# What Does This Cyclin Want From a Binder? Single Substitutions on a Small Helical Protein

The target is a cyclin from Paramecium.

Target sequence: MNVVMEGGLEESLEDNIIYAIAKVLDEIVQETDIIESPIQTVFHTNKKPQITIYKYIERIKMYSYCSNECFVLALIYIDKVQERNQDVVINSHCVHRLISNCYNHRFLLACILLSIKYNDDDYYKNDYYARVGGVTLQELNQLERDLLTLLDYQLFVSQTQYYYYKEKLMKYAQL

Starting binder sequence: PDPDFDAFPELAELYRELLRLGPEGAREYRQLEVVGALFDDDDDPDPEAAREIARRAVEAIRRGRRAR

Computed backbone of the complex, before any changes:
């Protein structure tokens, strides 16, 4: 049900949630950048990107036309990967990669894309998302396959878990 | 859907099993649909790699169901 006040509030609230997600990821990356990952993945690169996580998510939001829920789901997938794969360090080389070689934040892009495919009824083909994310189609296809392996193909997120994360993000954004 | 079921019989079998479960299988059916989308997006598929992805997905989904 959309009422006039909810529509305006929902748009502003979604901007705050995206900003909160970016801040959470920035804090995680700040803690992990001092740790060398013992395992290098397709998500790692030699260079840190110049674009911020926030600007990268903003770009994806602008061009993906996905449901807003997908960004919260993406954060949940990031946490699930960390829980299952503690020897994989997600650092700025994973998350912050739009930059000096025009490559995007590979891990984040893959998580958002899987959340789109899981959550939305309609979505584009990977060649479109590869252009949005600044990667080649072949690269995006490999990122998706590797991410599914890291998640052990477990994509389900309950409504309870979803709203738990969303509420934490809203609270965090107000702090 | 049922495409490629001749090439991936274990995948096809799981799809049918999940459909028979109705709402109880909906979670896993959706997960399998996302895996199937990987095959639609790959312009140059390696048949053996595709079969391995399908086999691993079936194993993981069945394992997750048993843990419920």
């Amino acid at each position: 049900m959309n009422v006039v006040m909810e529509g305006g509030l929902e748009e502003s609230l979604e901007d705050n949630i995206i900003y909160a997600i970016a801040k959470v990821l920035d804090e995680i990356v700040q803690e992990t950048d001092i740790i060398e990952s013992p395992i290098q993945t397709v998500f790692h690169t030699n260079k840190k990107p110049q674009i911020t996580i926030y600007k990268y998510i903003e770009r994806i939001k602008m061009y993906s036309y996905c449901s807003n829920e997908c960004f919260v789901l993406a954060l949940i997938y990031i946490d699930k990967v960390q829980e299952r794969n503690q020897d994989v360090v997600i650092n700025s080389h994973c998350v912050h990669r739009l930059i000096s070689n025009c490559y995007n934040h590979r891990f984040l892009l893959a998580c958002i894309l899987l959340s789109i495919k899981y959550n939305d009824d309609d979505y584009y083909k990977n060649d479109y998302y590869a252009r949005v994310g600044g990667v080649t189609l072949q690269e995006l296809n490999q990122l998706e396959r590797d991410l599914l392996t890291l998640l052990d193909y477990q994509l389900f997120v309950s409504q309870t878990q979803y709203y738990y994360y969303k509420e934490k993000l809203m609270k965090y954004a107000q702090l | 859907p049922d495409p490629d079921f001749d090439a991936f019989p274990e995948l096809a079998e799981l799809y049918r099993e999940l459909l028979r479960l109705g709402p109880e299988g909906a979670r896993e059916y959706r997960q399998l649909e996302v895996v199937g989308a990987l095959f639609d997006d790959d312009d140059d598929p390696d048949p053996e790699a595709a079969r391995e992805i399908a086999r691993r997905a079936v194993e993981a989904i069945r394992r997750g169901r048993r843990a419920r």

Every structure and every outcome below is computed, not measured, so read each binding effect as a prediction.

## Trial 1: R to S at position 27

R27 sits on the binder's helix 2, where its side chain rests against the target's F156. What happens when this long, positively charged residue becomes serine, which is small, polar and uncharged?

Result: The serine version is far inferior by the score, and the starting design remains the current lead. S27 still meets F156, but the binder's R30 loses a side-chain hydrogen bond to the backbone of the target's K117. A likely reason is that serine offers F156 much less surface than arginine does.

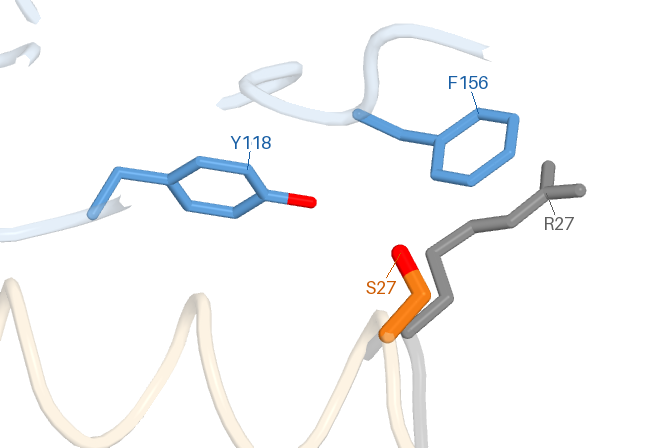
R27S beside the target's Y118 and F156, with the old side chain in gray, the new one in orange and the target's residues in blue. Throughout, dashed lines are the polar contacts of just the one model drawn; only those that persist from model to model count as bonds in the text.

## Trial 2: A to P at position 60

A60 is on the binder's helix 3. It lies against the target's D152 and Y153, and its backbone hydrogen-bonds to the target's Q154. How does proline do in its place?

Result: This substitution is predicted to diminish binding severely, so the current lead stays. The model no longer settles on a reliable placement at the target, and no new contacts can be read from it. Proline lacks the backbone N–H of other residues and tends to disturb helices, which probably costs both the helix and its link to Q154.

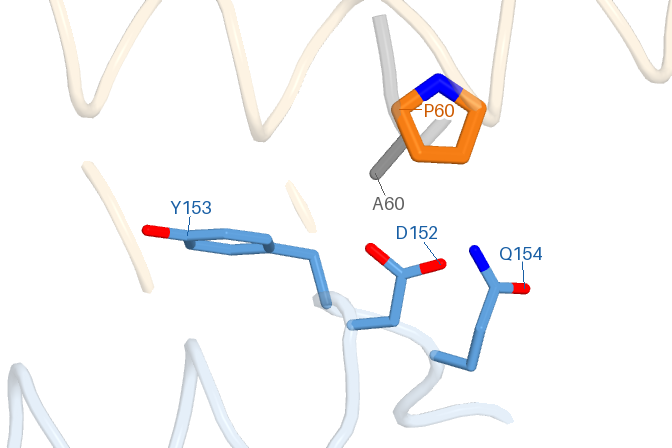
A60P, with the target's D152, Y153 and Q154.

## Trial 3: R to Q at position 56

R56, also on helix 3, packs against the target's Y153. Glutamine is still fairly long and polar, but it carries no charge. Does the position need the charge?

Result: Glutamine is superior by the score and becomes the current lead. Q56 keeps the contact with Y153, while the binder's L38 gains one with the target's R145. One plausible reading is that a neutral side chain relieves some repulsion in a stretch of the binder already crowded with arginines.

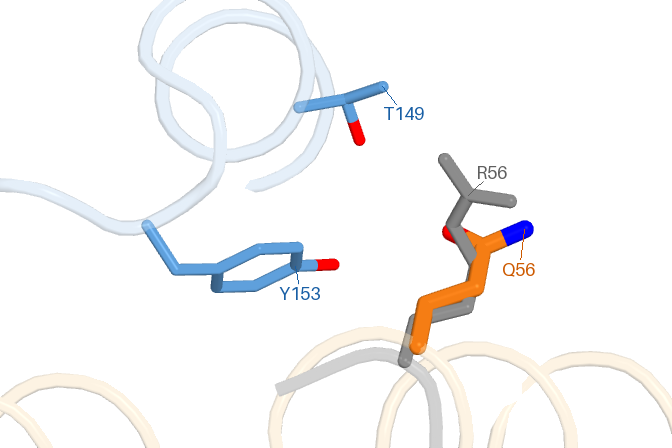
R56Q, with the target's T149 and Y153.

## Trial 4: R to Y at position 30

On helix 2, the side chain of R30 hydrogen-bonds to the backbone of the target's K117, Y118 and D120, and it also packs on Y118. Tyrosine would bring an aromatic ring instead of a flexible charged chain. Which suits this spot better?

Result: Tyrosine is far inferior by the score, and the current lead is unchanged. The predicted complex loses its reliable placement, so there are no trustworthy new contacts to describe. Tyrosine has no positive charge and fewer groups for hydrogen bonding, so it probably cannot replace arginine's several links to the target's backbone.

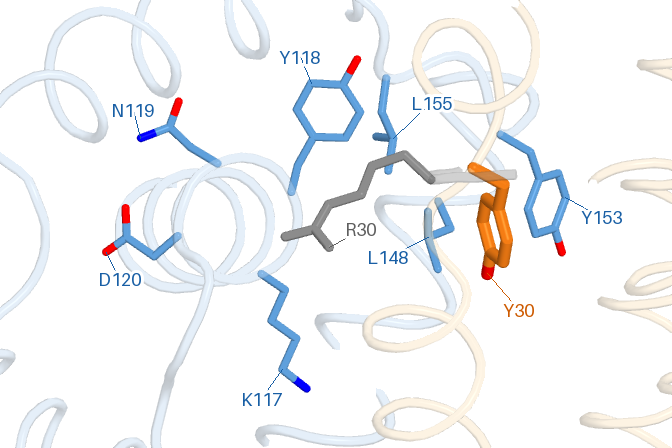
R30Y laid onto the earlier design's pose, with the target's K117, Y118, N119, D120, L148, Y153 and L155.

## Trial 5: R to P at position 27

Back at position 27, the arginine of the current lead still packs on the target's F156. Proline is compact, rigid and uncharged. What does it do here, on helix 2?

Result: By the score, proline and arginine are nearly level, and the current lead stays. P27 keeps F156 and gains a backbone hydrogen bond to the target's Y118. Nearby, the binder's R30 forms a salt bridge with the target's D121, and Q31 packs on Y118. These gains may offset the loss of arginine's longer, charged side chain.

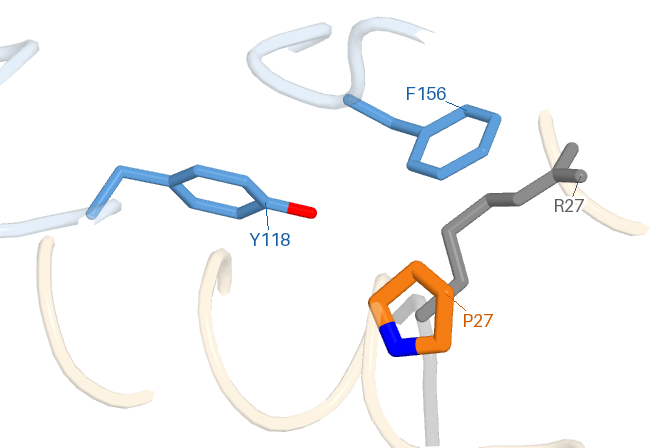
R27P, with the target's Y118 and F156.

## Trial 6: I to S at position 61

I61 lies on helix 3 and has only slight contact with the target's Y153 and Q154. If it touches the target so little, how much can a change to serine matter?

Result: A great deal: the substitution is predicted to diminish binding strongly, and the current lead holds. S61 keeps only a faint contact with Q154. The side chain of the binder's Q31 gains a hydrogen bond to the backbone of Y153, while the backbone of D41 loses one to the target's N141. Such small shifts hardly explain the size of the drop. Perhaps the greasy isoleucine mainly supports the binder's own fold, a job that small, polar serine does poorly.

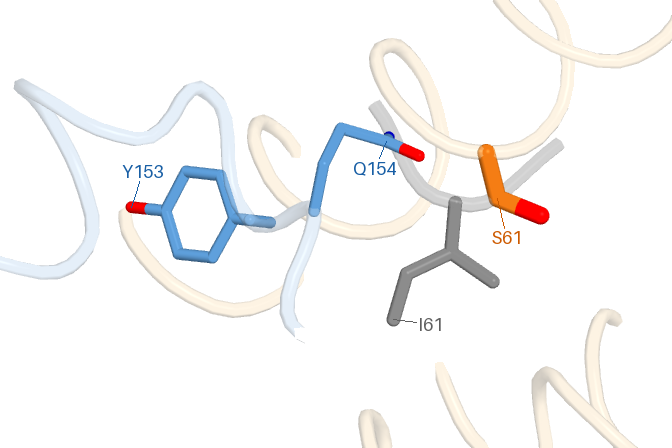
I61S, with the target's Y153 and Q154.

## Trial 7: R to A at position 27

Alanine cuts the side chain at position 27 down to a single methyl group. In the current lead, arginine packs there on the target's F156. Is the long chain needed?

Result: Alanine is inferior by the score, and the current lead remains. A27 still reaches F156, so the list of contacts looks unchanged. As with serine, the likely loss is in the amount of surface offered and in the positive charge.

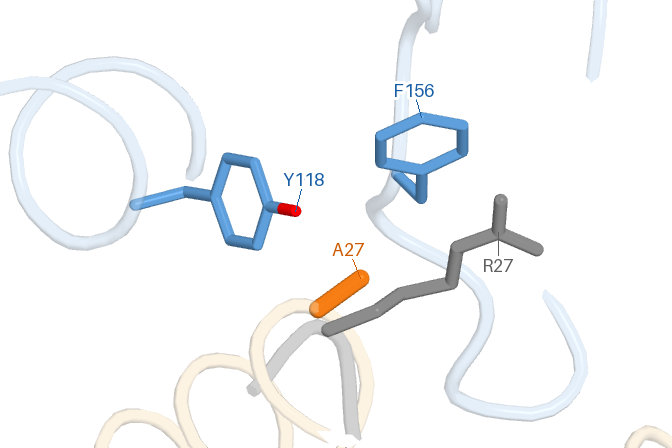
R27A, with the target's Y118 and F156.

## Trial 8: Q to D at position 31

Q31, on helix 2, packs on the target's L155, and its side chain hydrogen-bonds to the backbone of L155 and F156. Aspartate is one carbon shorter and negatively charged. Can it do the same work?

Result: Aspartate is far inferior by the score, and the current lead stands. The model finds no dependable placement for this version, so its contacts cannot be compared. The shorter, charged side chain probably cannot reproduce glutamine's neutral hydrogen bonding.

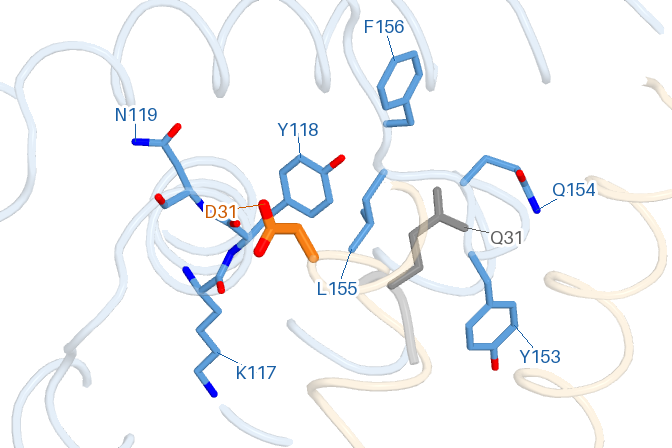
Q31D laid onto the earlier design's pose, with the target's K117, Y118, N119, Y153, Q154, L155 and F156.

## Trial 9: R to H at position 27

Histidine is aromatic, and the residue it would face, the target's F156, is aromatic too. How does it compare with the arginine that packs there now?

Result: Histidine is predicted to diminish binding, and the current lead is kept. H27 does pack on F156, but this ring is shorter than arginine's chain and often uncharged near neutral pH. An aromatic partner for F156 is evidently not enough in the model.

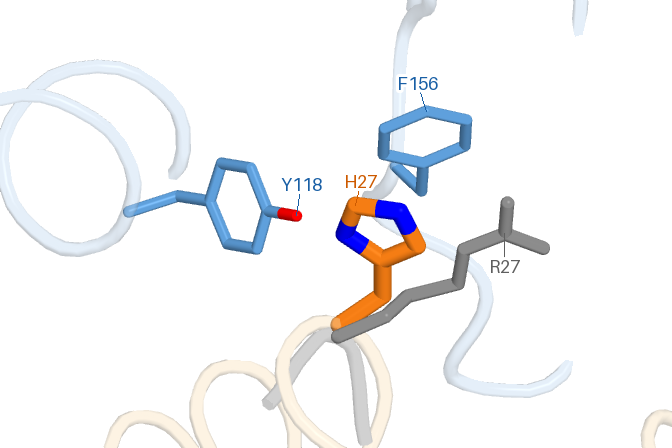
R27H, with the target's Y118 and F156.

## Trial 10: P to L at position 45

P45 sits in the loop between helices 2 and 3 and has no lasting contact with the target. Leucine is flexible and greasy, where proline is rigid. Does a residue outside the interface make a difference?

Result: Leucine is superior by the score and becomes the current lead. L45 just grazes the target's R145, and the neighboring D42 now packs on the target's N141. The added nonpolar surface may help a little, but contacts this light leave the cause uncertain.

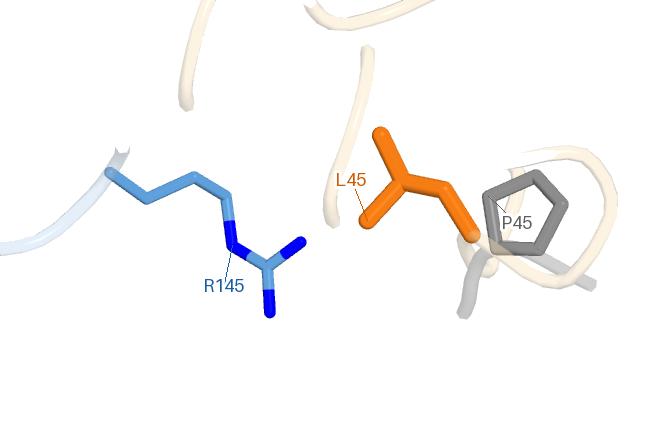
P45L, with the target's R145.

## Trial 11: R to L at position 27

Leucine at position 27 is nonpolar and bulkier than alanine. Would a greasy side chain suit the target's F156 better than the arginine now packed on it?

Result: No: leucine is inferior by the score, and the current lead continues. L27 packs on F156 just as the other replacements do. Nonpolar bulk alone does not seem to make up for arginine's length and charge.

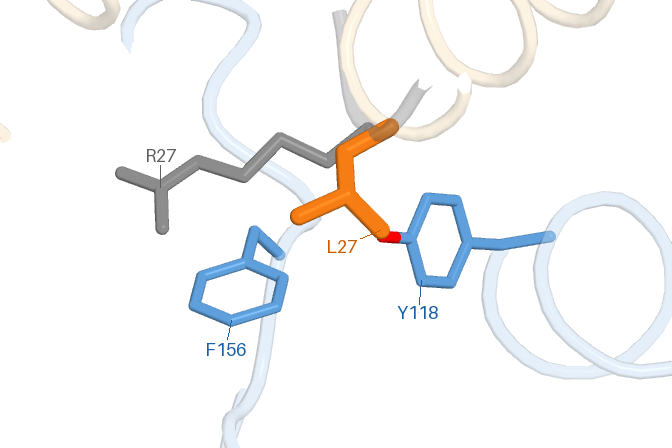
R27L, with the target's Y118 and F156.

## Trial 12: I to D at position 53

I53, on helix 3, packs on the target's R145. Aspartate would place a negative charge beside that positive one. Is attraction between charges worth more here than greasy contact?

Result: The substitution is predicted to diminish binding greatly, and the current lead is retained. The expected salt bridge between D53 and R145 does form, and the binder's R30 gains another with the target's D121. However, the binder's Q31 loses its packing on Q154, and Q56 loses Y153. The new charge pair probably does not repay the lost nonpolar surface.

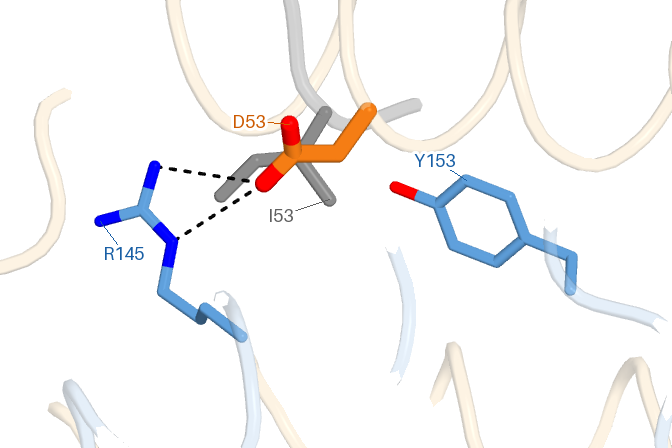
I53D, with the target's R145 and Y153.

## Trial 13: D to P at position 2

D2 lies in the loose stretch at the start of the binder and has no lasting contact with the target. Proline removes its negative charge and stiffens the chain. Can so remote a change register at all?

Result: It does: this version is superior by the score and becomes the current lead. P2 itself still has no lasting contact. Elsewhere, the backbone of R27 gains a hydrogen bond to the target's Y118, E28 packs on F156, and R30 forms a salt bridge with D121. In exchange, side-chain hydrogen bonds from R30 to the backbone of K117 and from D41 to the backbone of N126 disappear, as does Q31's packing on Q154. This mixed tally does not explain the gain, though a stiffer chain start may contribute.

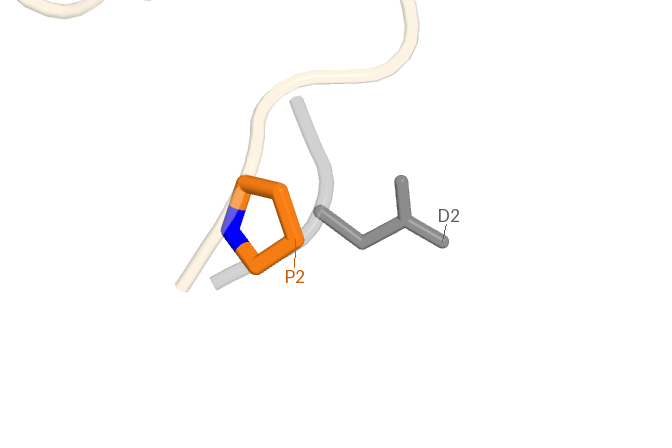
D2P, with the old binder laid onto the new pose and no target residue close enough to be drawn.

## Trial 14: I to L at position 61

Leucine has the same atoms as isoleucine, branched differently. I61 still has only slight contact with the target's Y153 and Q154. Are the two interchangeable?

Result: Leucine is inferior by the score, and the current lead stays. L61 actually packs more firmly on Y153, and the side chain of D41 regains its hydrogen bond to the backbone of N126. But R27 loses its backbone hydrogen bond to Y118, and both E28 and Q31 lose their packing on F156. The different branching may fit the binder's own packing less well.

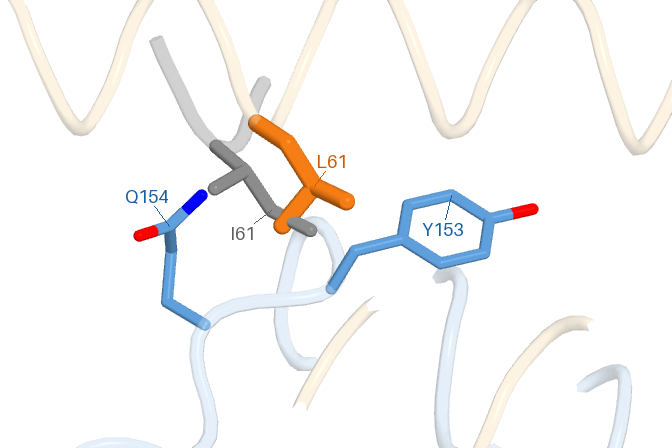
I61L, with the target's Y153 and Q154.

## Trial 15: R to K at position 27

In the current lead, R27 packs on the target's F156 and Q159. Its side chain hydrogen-bonds to the backbone of V157, and its own backbone to Y118. Lysine is also long and positively charged. Is that similarity enough?

Result: The two are nearly level by the score, so the current lead is not replaced. K27 keeps both hydrogen bonds and the contact with F156, losing only Q159. Shared length and charge probably account for the close match.

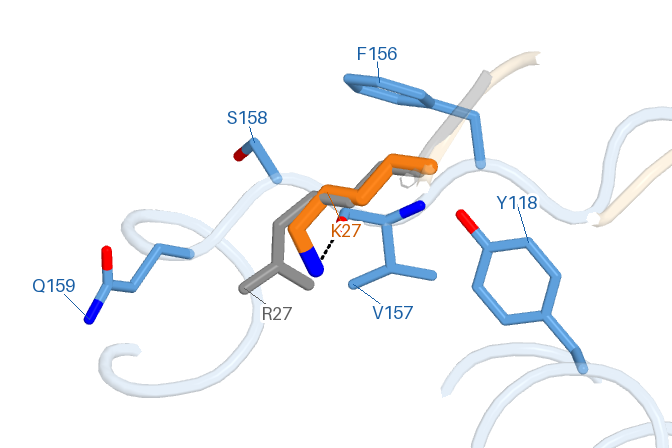
R27K, with the target's Y118, F156, V157, S158 and Q159.

## Trial 16: P to I at position 1

P1, the binder's first residue, has no lasting contact with the target. Isoleucine is larger, greasier and less rigid. What follows from changing it?

Result: Isoleucine is predicted to diminish binding, and the current lead is kept. I1 has no lasting contact either. The side chain of D41 regains its hydrogen bond to the backbone of N126, and I53 packs on R145 again, but R27 loses its backbone bond to Y118, and E28 and Q31 lose F156. Why a change so far away does this is unclear.

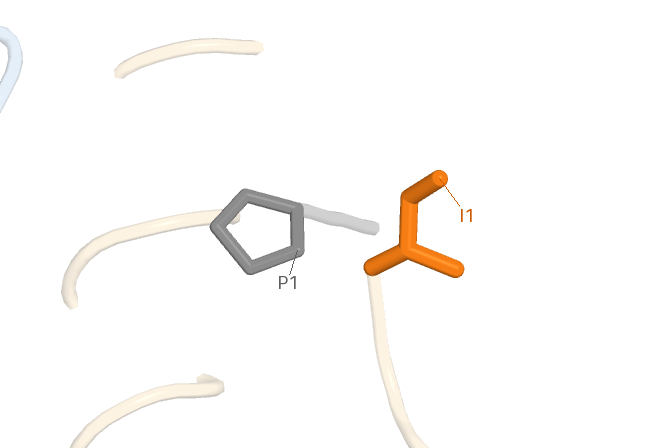
P1I, with the old binder laid onto the new pose and no target residue close enough to be drawn.

## What this target wants from a binder

The best design overall is the lead from trial 13, which carries R56Q, P45L and D2P. It is far superior to the starting design by the score.

Final binder sequence: PPPDFDAFPELAELYRELLRLGPEGAREYRQLEVVGALFDDDDDLDPEAAREIARQAVEAIRRGRRAR

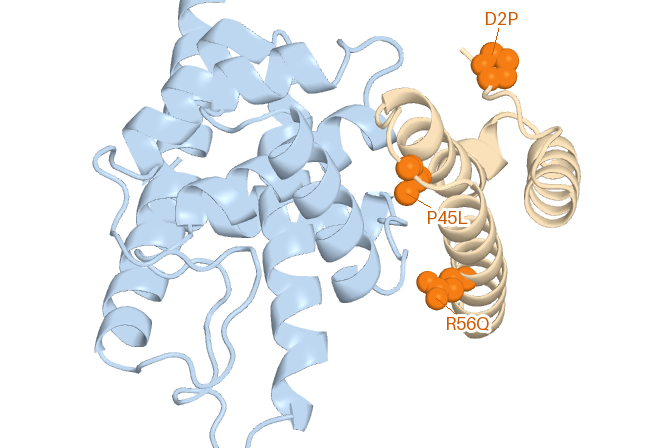
The whole final complex, with the target in pale blue, the binder in pale orange and the side chains that differ from the start as orange spheres.

The predictions favor a helix 2 that grips the target's loop from Y118 to D121 and its stretch from L155 to V157. Position 30 favors arginine over tyrosine, and position 31 favors neutral glutamine over aspartate. At position 27, long, positive arginine or lysine does well. Proline also holds level there, while serine, alanine, histidine and leucine fall behind, so touching F156 is not sufficient.

On helix 3, which faces Y153 and R145, position 53 favors greasy isoleucine over aspartate, even though aspartate forms a salt bridge. Position 56 favors neutral glutamine over arginine. Position 60 should avoid proline, and position 61 favors isoleucine over both serine and leucine, despite touching the target only lightly.

Other modelled contacts suggest roles that no trial tests: nonpolar V34 and L38 on helix 2, small A57 beside Y153, and charge pairs from D41 to K117, D42 to R145 and R63 to D152.

Finally, residues away from the interface deserve attention. Leucine at position 45 and proline at positions 1 and 2 are favored, for reasons the contacts leave open.